Client: Which surface of bacterial phosphopantetheine adenylyltransferase does this 63-residue minibinder cover?

Target: MKTLVFPGTFDPITNGHLDIITRSLHLCDHLYVAIAESSRKQPVFPIEERVEMARLATTTFSNITIEAFDGLVVSYVERKGAPAIIRGLRTSTDFEYELQMAMINRKLHPNIETLFLIPNEEYSYLTSSAIKELAVFGADVERFVPADVADRLLKRYKKMP

Starting binder: SEELAEANEREYQKLMRFLDRYPEDDYLLLEIVFYDPGGEKFIVFAFGSVRFLRELVDRIFRR

Modelled complex:
């Protein structure tokens, strides 16, 4: 594939997301890491900060673009001329839901397919929500996220015993 | 390694032979397993037309 899109909230980007990015680059010449401005998940970090964290975390990749978007994912994908969306399948992922969404997306845009990538088992349980919860309780998150992300989580969720 | 390259070649041939059995506009869910030069195992589940899946398989195994 010439171009693929990996969409998400990235609130924040994690080492699990970096693993999927690495795997995605085996499938395409260029990857758009598309960060949703709006999300029903009510992101903790503003869009500008999520983009900055993602750019800092991905400086070693030469064939990617980090970009904010608003609106429907499939509309963004169509504008980039990409034939498919990348989704990670983790142990917490509802595959039936993801398959249903892939089918709906194809109805809206018939030329856009969905690729499901399996992360390294080390990251199969890792979500941004789980990492934020760990940070709320003062757990060390440095092994799960890039250093800049860990620092921002500590600043946001500082708690006194 | 040469063993992983041979495994990749066998997977490629199996996948292309499988896709040859279906019309280009049929939709399939395909499991693709391959190894990078460093030996890491990759698993991709692709849901798409045979035309799309053929292009994806070629991208993975041929460039």

Consultant: It covers a strand edge and the helices beside it. The binder's second strand pairs with that edge, while its second helix lies over a mostly hydrophobic patch. All structures and binding outcomes here are computed, not measured. Each step edits the baseline, the best binder so far.

Client: Binder Val44, on the second strand, rests against target Leu27 and Leu117. Does alanine in its place give tighter predicted binding?

Consultant: No, predicted binding is weaker. Alanine only grazes target Phe116 and Leu117, probably too small to fill the space.

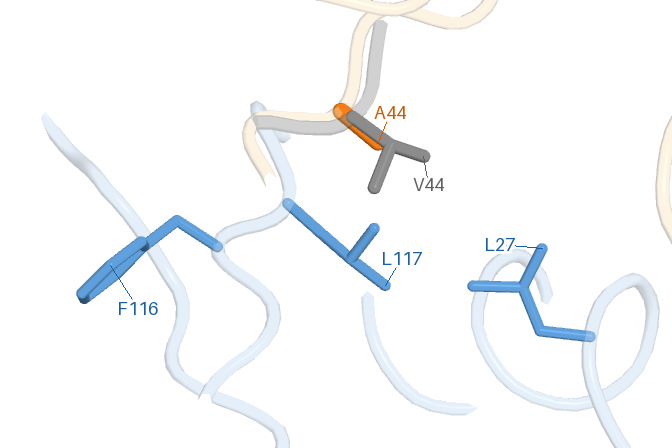
Alanine (orange) in place of Val44 (gray), with target Leu27, Phe116 and Leu117 in blue. These views use one predicted model apiece and draw its polar contacts as dashes; the text goes by what most predictions agree on, which may be fewer bonds.

Client: Would threonine in place of Leu56, which meets target Met1 and Leu115 from the second helix, be expected to raise or lower binding?

Consultant: Lower it, the predictions say. Threonine keeps only Met1, suggesting that this patch needs a longer hydrophobic side chain.

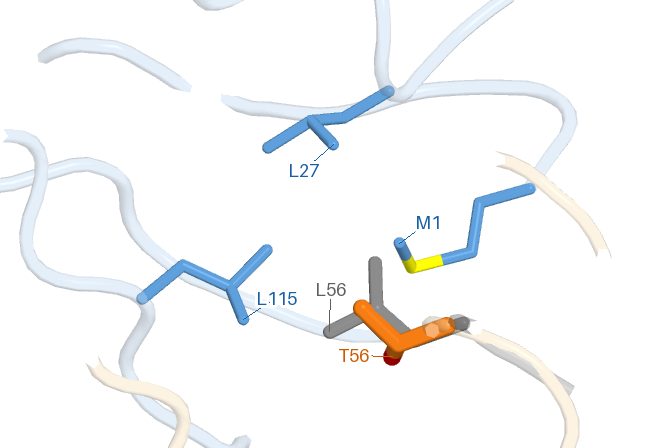
Threonine in place of Leu56, with target Met1, Leu27 and Leu115.

Client: Summarise the effect of tyrosine in place of Gly48, a second-strand residue that brushes target Glu113.

Consultant: Greatly reduced predicted binding. No reliable bound arrangement emerges, perhaps because the ring has no room.

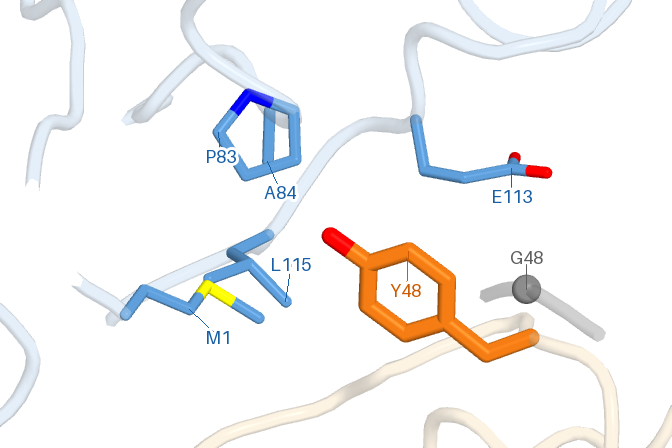
Tyrosine in place of Gly48, with target Glu113 and Leu115.

Client: Binder Phe52, on the second helix, nestles among target Met1, Pro83, Ala84, Glu113 and Leu115. Is tyrosine there predicted to tighten binding?

Consultant: No, modelled binding loosens. Only the Glu113 contact survives; the largely nonpolar pocket seems to tolerate a hydroxyl poorly.

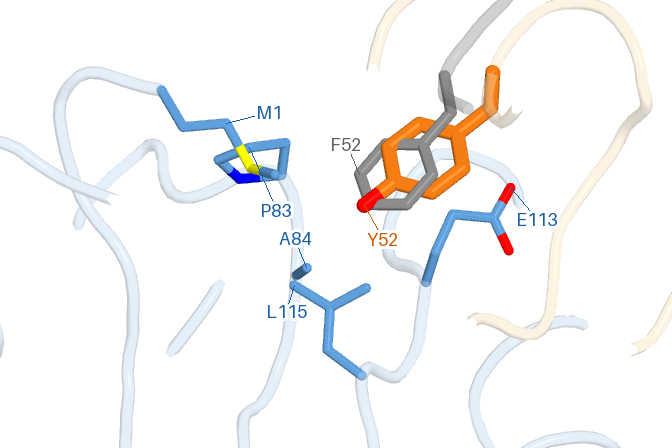
Tyrosine in place of Phe52, with target Pro83, Glu113 and Leu115.

Client: Would asparagine in place of Lys41, whose backbone hydrogen-bonds to target Arg23, raise or lower predicted binding?

Consultant: It is expected to lower it. That bond persists, while binder Phe34 loses target His26 and other contacts form. These shifts offer no clear explanation.

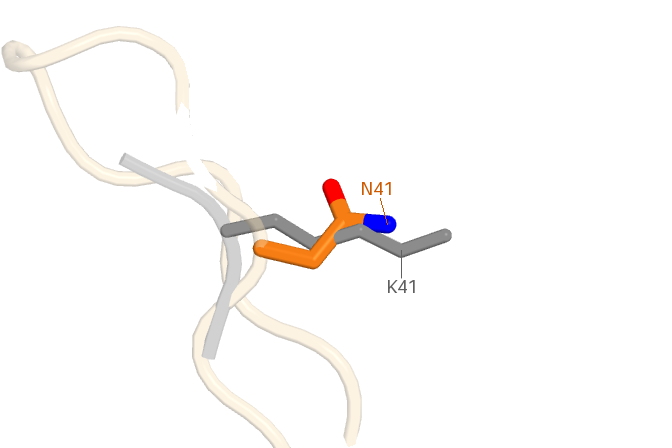
Asparagine in place of binder Lys41.

Client: What follows from histidine in place of Phe52, in that pocket by target Leu115?

Consultant: Sharply reduced predicted binding, with no dependable placement of the binder. As with tyrosine, a more polar ring appears unwelcome.

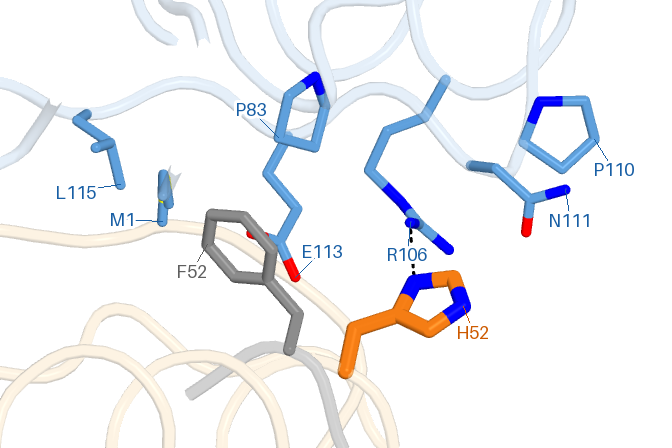
Histidine in place of Phe52, with target Met1, Pro83, Glu113 and Leu115.

Client: Take glutamine in place of Asp36, aspartate in place of Lys41 and tyrosine in place of Phe45. The originals respectively graze target His26, bond to Arg23, and lie against Phe116 and Ile118. Is modelled binding tighter?

Consultant: No, it is computed to be weaker. Tyr45 keeps the old contacts, but Asp41 loses the Arg23 bond, and binder Ile43 loses its backbone bond to target Ile118. Strand pairing may suffer, though no single edit can be blamed.

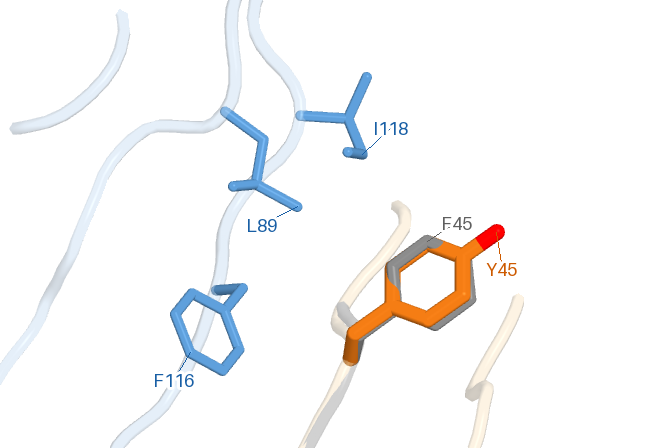
Tyrosine in place of Phe45, with target Leu89, Phe116 and Ile118.

Client: Would glutamate in place of Asp36, leucine in place of Glu40 and valine in place of Ile60 be expected to raise or lower binding? The originals respectively skim target His26, form a salt bridge with Arg23 and touch Leu27.

Consultant: Lower it, by prediction. Glu36 and Leu40 make no lasting contact, and Val60 hardly reaches Leu27. Lost charge pairing and thinner packing may both contribute.

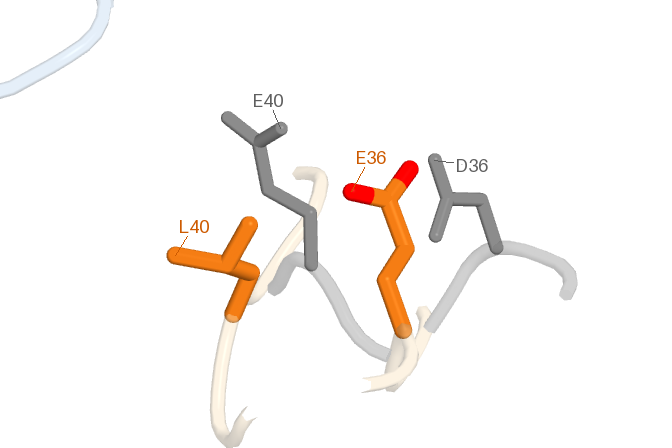
Leucine in place of Glu40 and glutamate in place of Asp36, with the old binder overlaid on the new pose.

Client: Summarise lysine in place of Ser49, a second-strand residue just within reach of target Glu113.

Consultant: Enhanced predicted binding, making this the baseline. Lys49's backbone hydrogen-bonds to Glu113, and binder Phe47 gains target Met103. Both contacts also occur in variants predicted to be weaker, so positive charge near the glutamate may matter more.

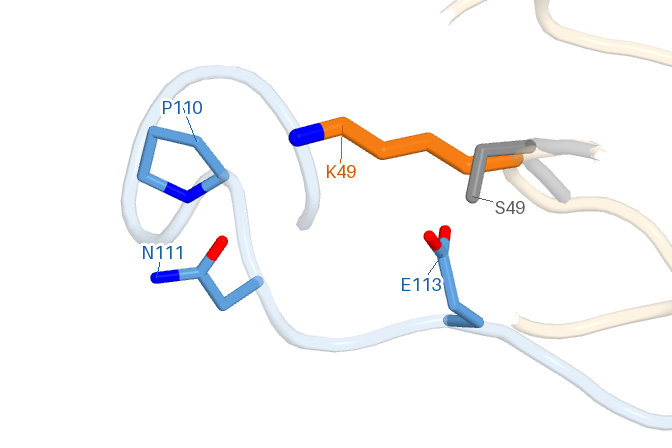
Lysine in place of Ser49, with target Pro110, Asn111 and Glu113.

Client: Is the variant with glutamate in place of Val44, now resting on target Leu117, expected to bind more tightly than this baseline?

Consultant: No, far less tightly in the predictions. It still touches Leu117, but neighbouring backbone bonds to target Arg23 and Ile118 disappear. Burying a charge here probably unsettles the strand.

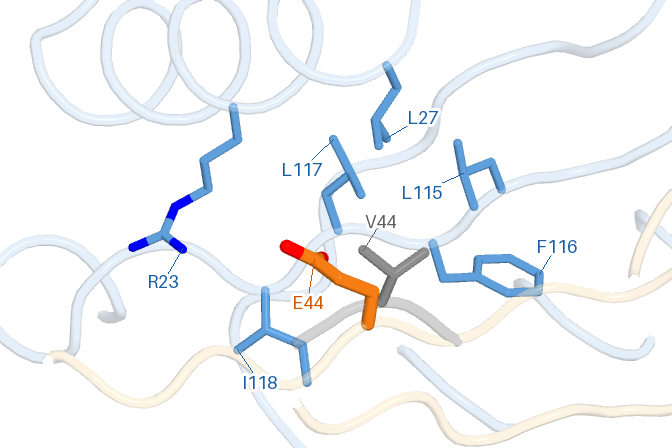
Glutamate in place of Val44, with target Arg23, Leu117 and Ile118.

Client: Would isoleucine in place of binder Tyr27, which leans on target Arg106 from the first strand, be expected to raise or lower binding?

Consultant: Raise it, as modelled, so the edit joins the baseline. Isoleucine keeps that contact, and binder Phe47 gains a backbone bond to Arg106. The smaller side chain may let the arginine settle closer.

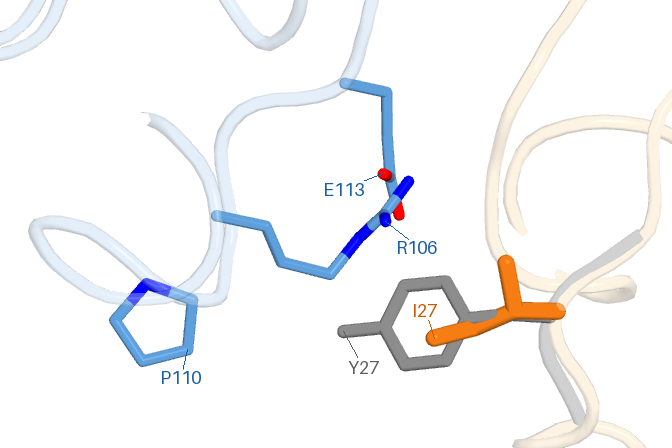
Isoleucine in place of Tyr27, with target Arg106, Pro110 and Glu113.

Client: Binder Phe34 touches target His26, Glu40 bonds to target Arg23 and Asn120, and Arg59 meets target Leu27, Cys28 and Asp29. What comes of tyrosine, glycine and methionine in their respective places?

Consultant: Much weaker predicted binding. Tyr34 and Gly40 hold no stable contact, while Met59 lies against target Met1 and Leu27. Losing the salt bridges to Arg23 and Asp29 plausibly hurts, but the edits cannot be separated.

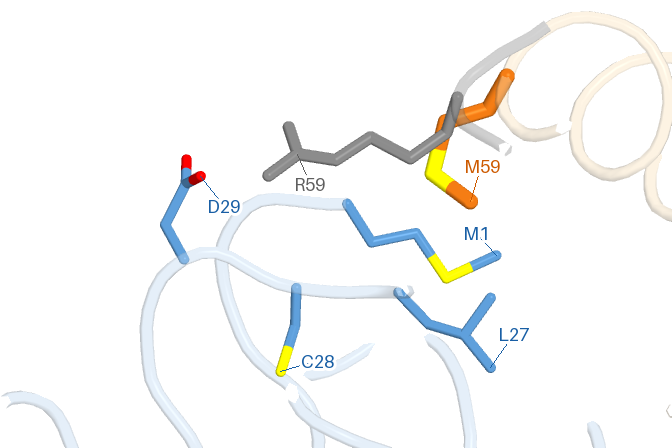
Methionine in place of Arg59, with target Met1, Leu27, Cys28 and Asp29.

Client: Binder Ile43 holds target Ile118 through both backbone pairing and packing. Is serine in its place predicted to tighten binding?

Consultant: No, computed binding is far weaker. Serine only skims target Leu117 and Ile118, and the backbone bond is gone. Isoleucine's branched, hydrophobic side chain likely steadies the pairing.

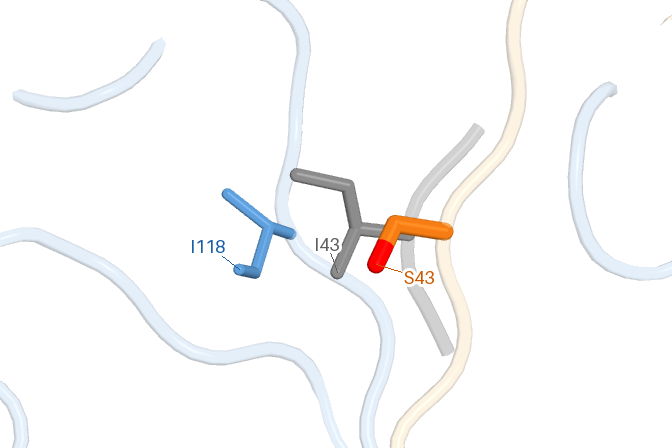
Serine in place of Ile43, with target Ile118.

Client: Would tyrosine in place of both Asp36 and Glu55, with asparagine in place of Leu56, raise or lower predicted binding? Asp36 grazes target His26, Glu55 touches target Met1, and Leu56 covers target Met1, Leu27 and Leu115.

Consultant: It is expected to lower it greatly. Tyr36 brushes target Arg23, Tyr55 meets target Lys2, and Asn56 hydrogen-bonds to target Lys2 and Glu113. Lost hydrophobic packing at 56 would fit the threonine result, though the tyrosines may contribute.

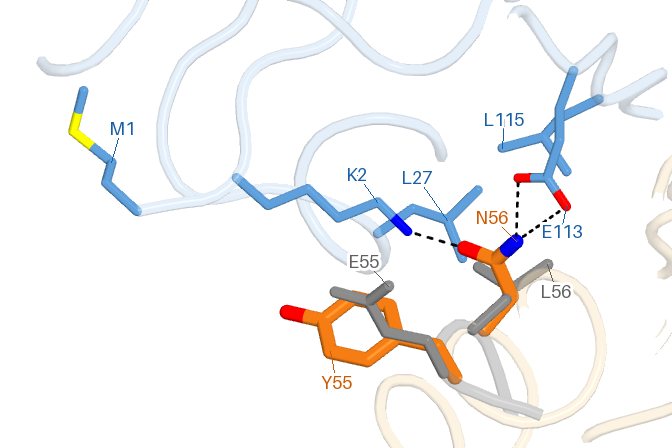
Asparagine in place of Leu56 and tyrosine in place of Glu55, with target Met1, Lys2 and Glu113.

Client: Summarise serine in place of Val44, which in this baseline touches target Leu27 and Leu117.

Consultant: Greatly reduced modelled binding. Serine makes only glancing contact with target Leu115, Phe116 and Leu117. Like alanine and glutamate, it apparently cannot supply valine's nonpolar bulk.

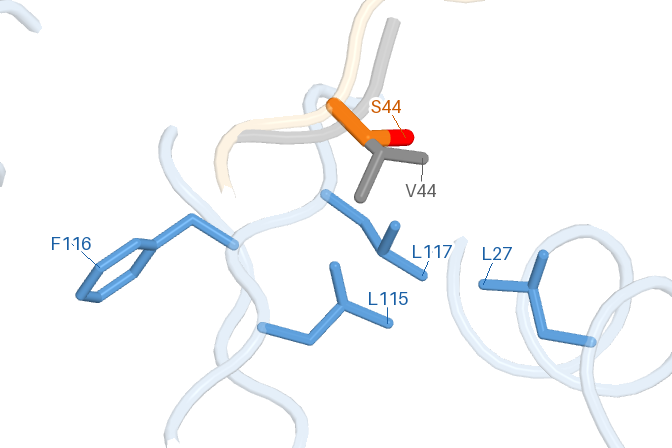
Serine in place of Val44, with target Leu27, Leu115 and Leu117.

Client: Binder Arg59 lies on target Leu27 and Cys28 and pairs its charge with Asp29. Is the variant with tyrosine there expected to bind more tightly?

Consultant: Yes, more tightly by prediction, and it enters the baseline. The ring covers target Met1, Leu27, Cys28 and Asp29, with hydrogen bonds to the last two. Broader packing combined with polar bonding seems to outweigh the salt bridge.

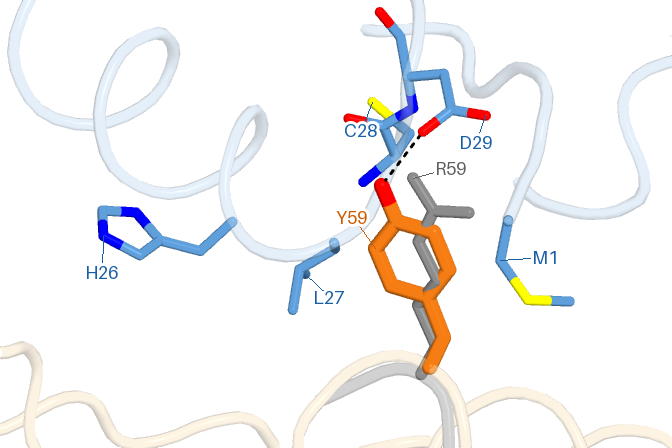
Tyrosine in place of Arg59, with target Met1, Leu27, Cys28 and Asp29.

Client: Would isoleucine in place of Phe18, with asparagine in place of both Phe42 and Phe47, be expected to raise or lower binding? Phe18, on the first helix, has no lasting target contact. Phe42 touches target Arg23 and His26; Phe47 touches target Leu99, Ala102 and Met103 and pairs with Thr114.

Consultant: Raise it, the predictions indicate, and all three carry forward. Ile18 stays out of contact, Asn42 hydrogen-bonds to Arg23, and Asn47 bonds to target Arg106 while keeping the Thr114 pairing. Binder Asp36 also bonds to His26. Amides may suit these arginines, but no edit earns the credit alone.

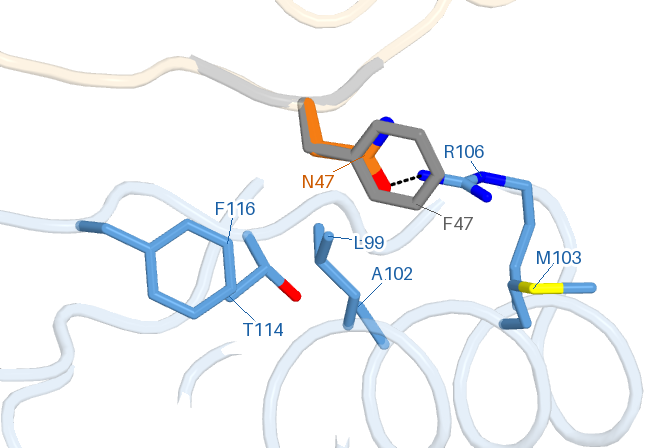
Asparagine in place of Phe47, with target Met103, Arg106 and Thr114.

Client: Which design comes out best?

Consultant: That one, predicted to bind far better than the start. It carries Ile18, Ile27, Asn42, Asn47, Lys49 and Tyr59.

Final binder: SEELAEANEREYQKLMRILDRYPEDDILLLEIVFYDPGGEKNIVFANGKVRFLRELVDYIFRR

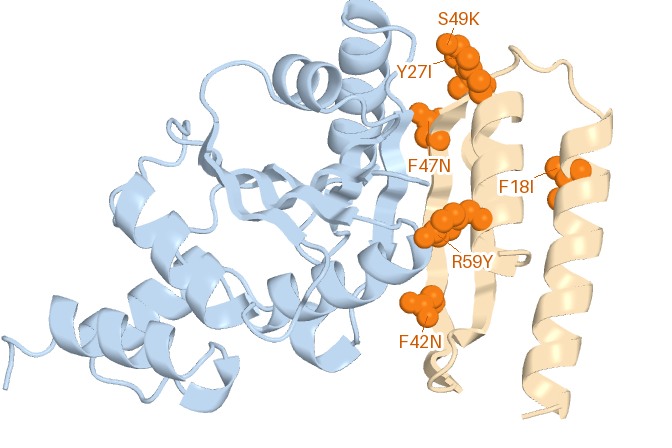
The final complex, target pale blue and binder pale orange, with side chains changed from the start as orange spheres.

Client: So what does this target want from a binder?

Consultant: The predictions favor backbone pairing from binder positions 43, 45 and 47 to target Ile118, Phe116 and Thr114, supported by hydrophobic binder residues Ile43, Val44, Phe52 and Leu56. Around that core, they favor isoleucine at 27, lysine at 41 and 49, and tyrosine at 59. Evidence from combined edits also supports glutamate at 40 and asparagines at 42 and 47, facing the target's arginines. The predictions argue against small or polar side chains at 43, 44 and 56, more polar rings at 52, and a bulky ring in place of Gly48.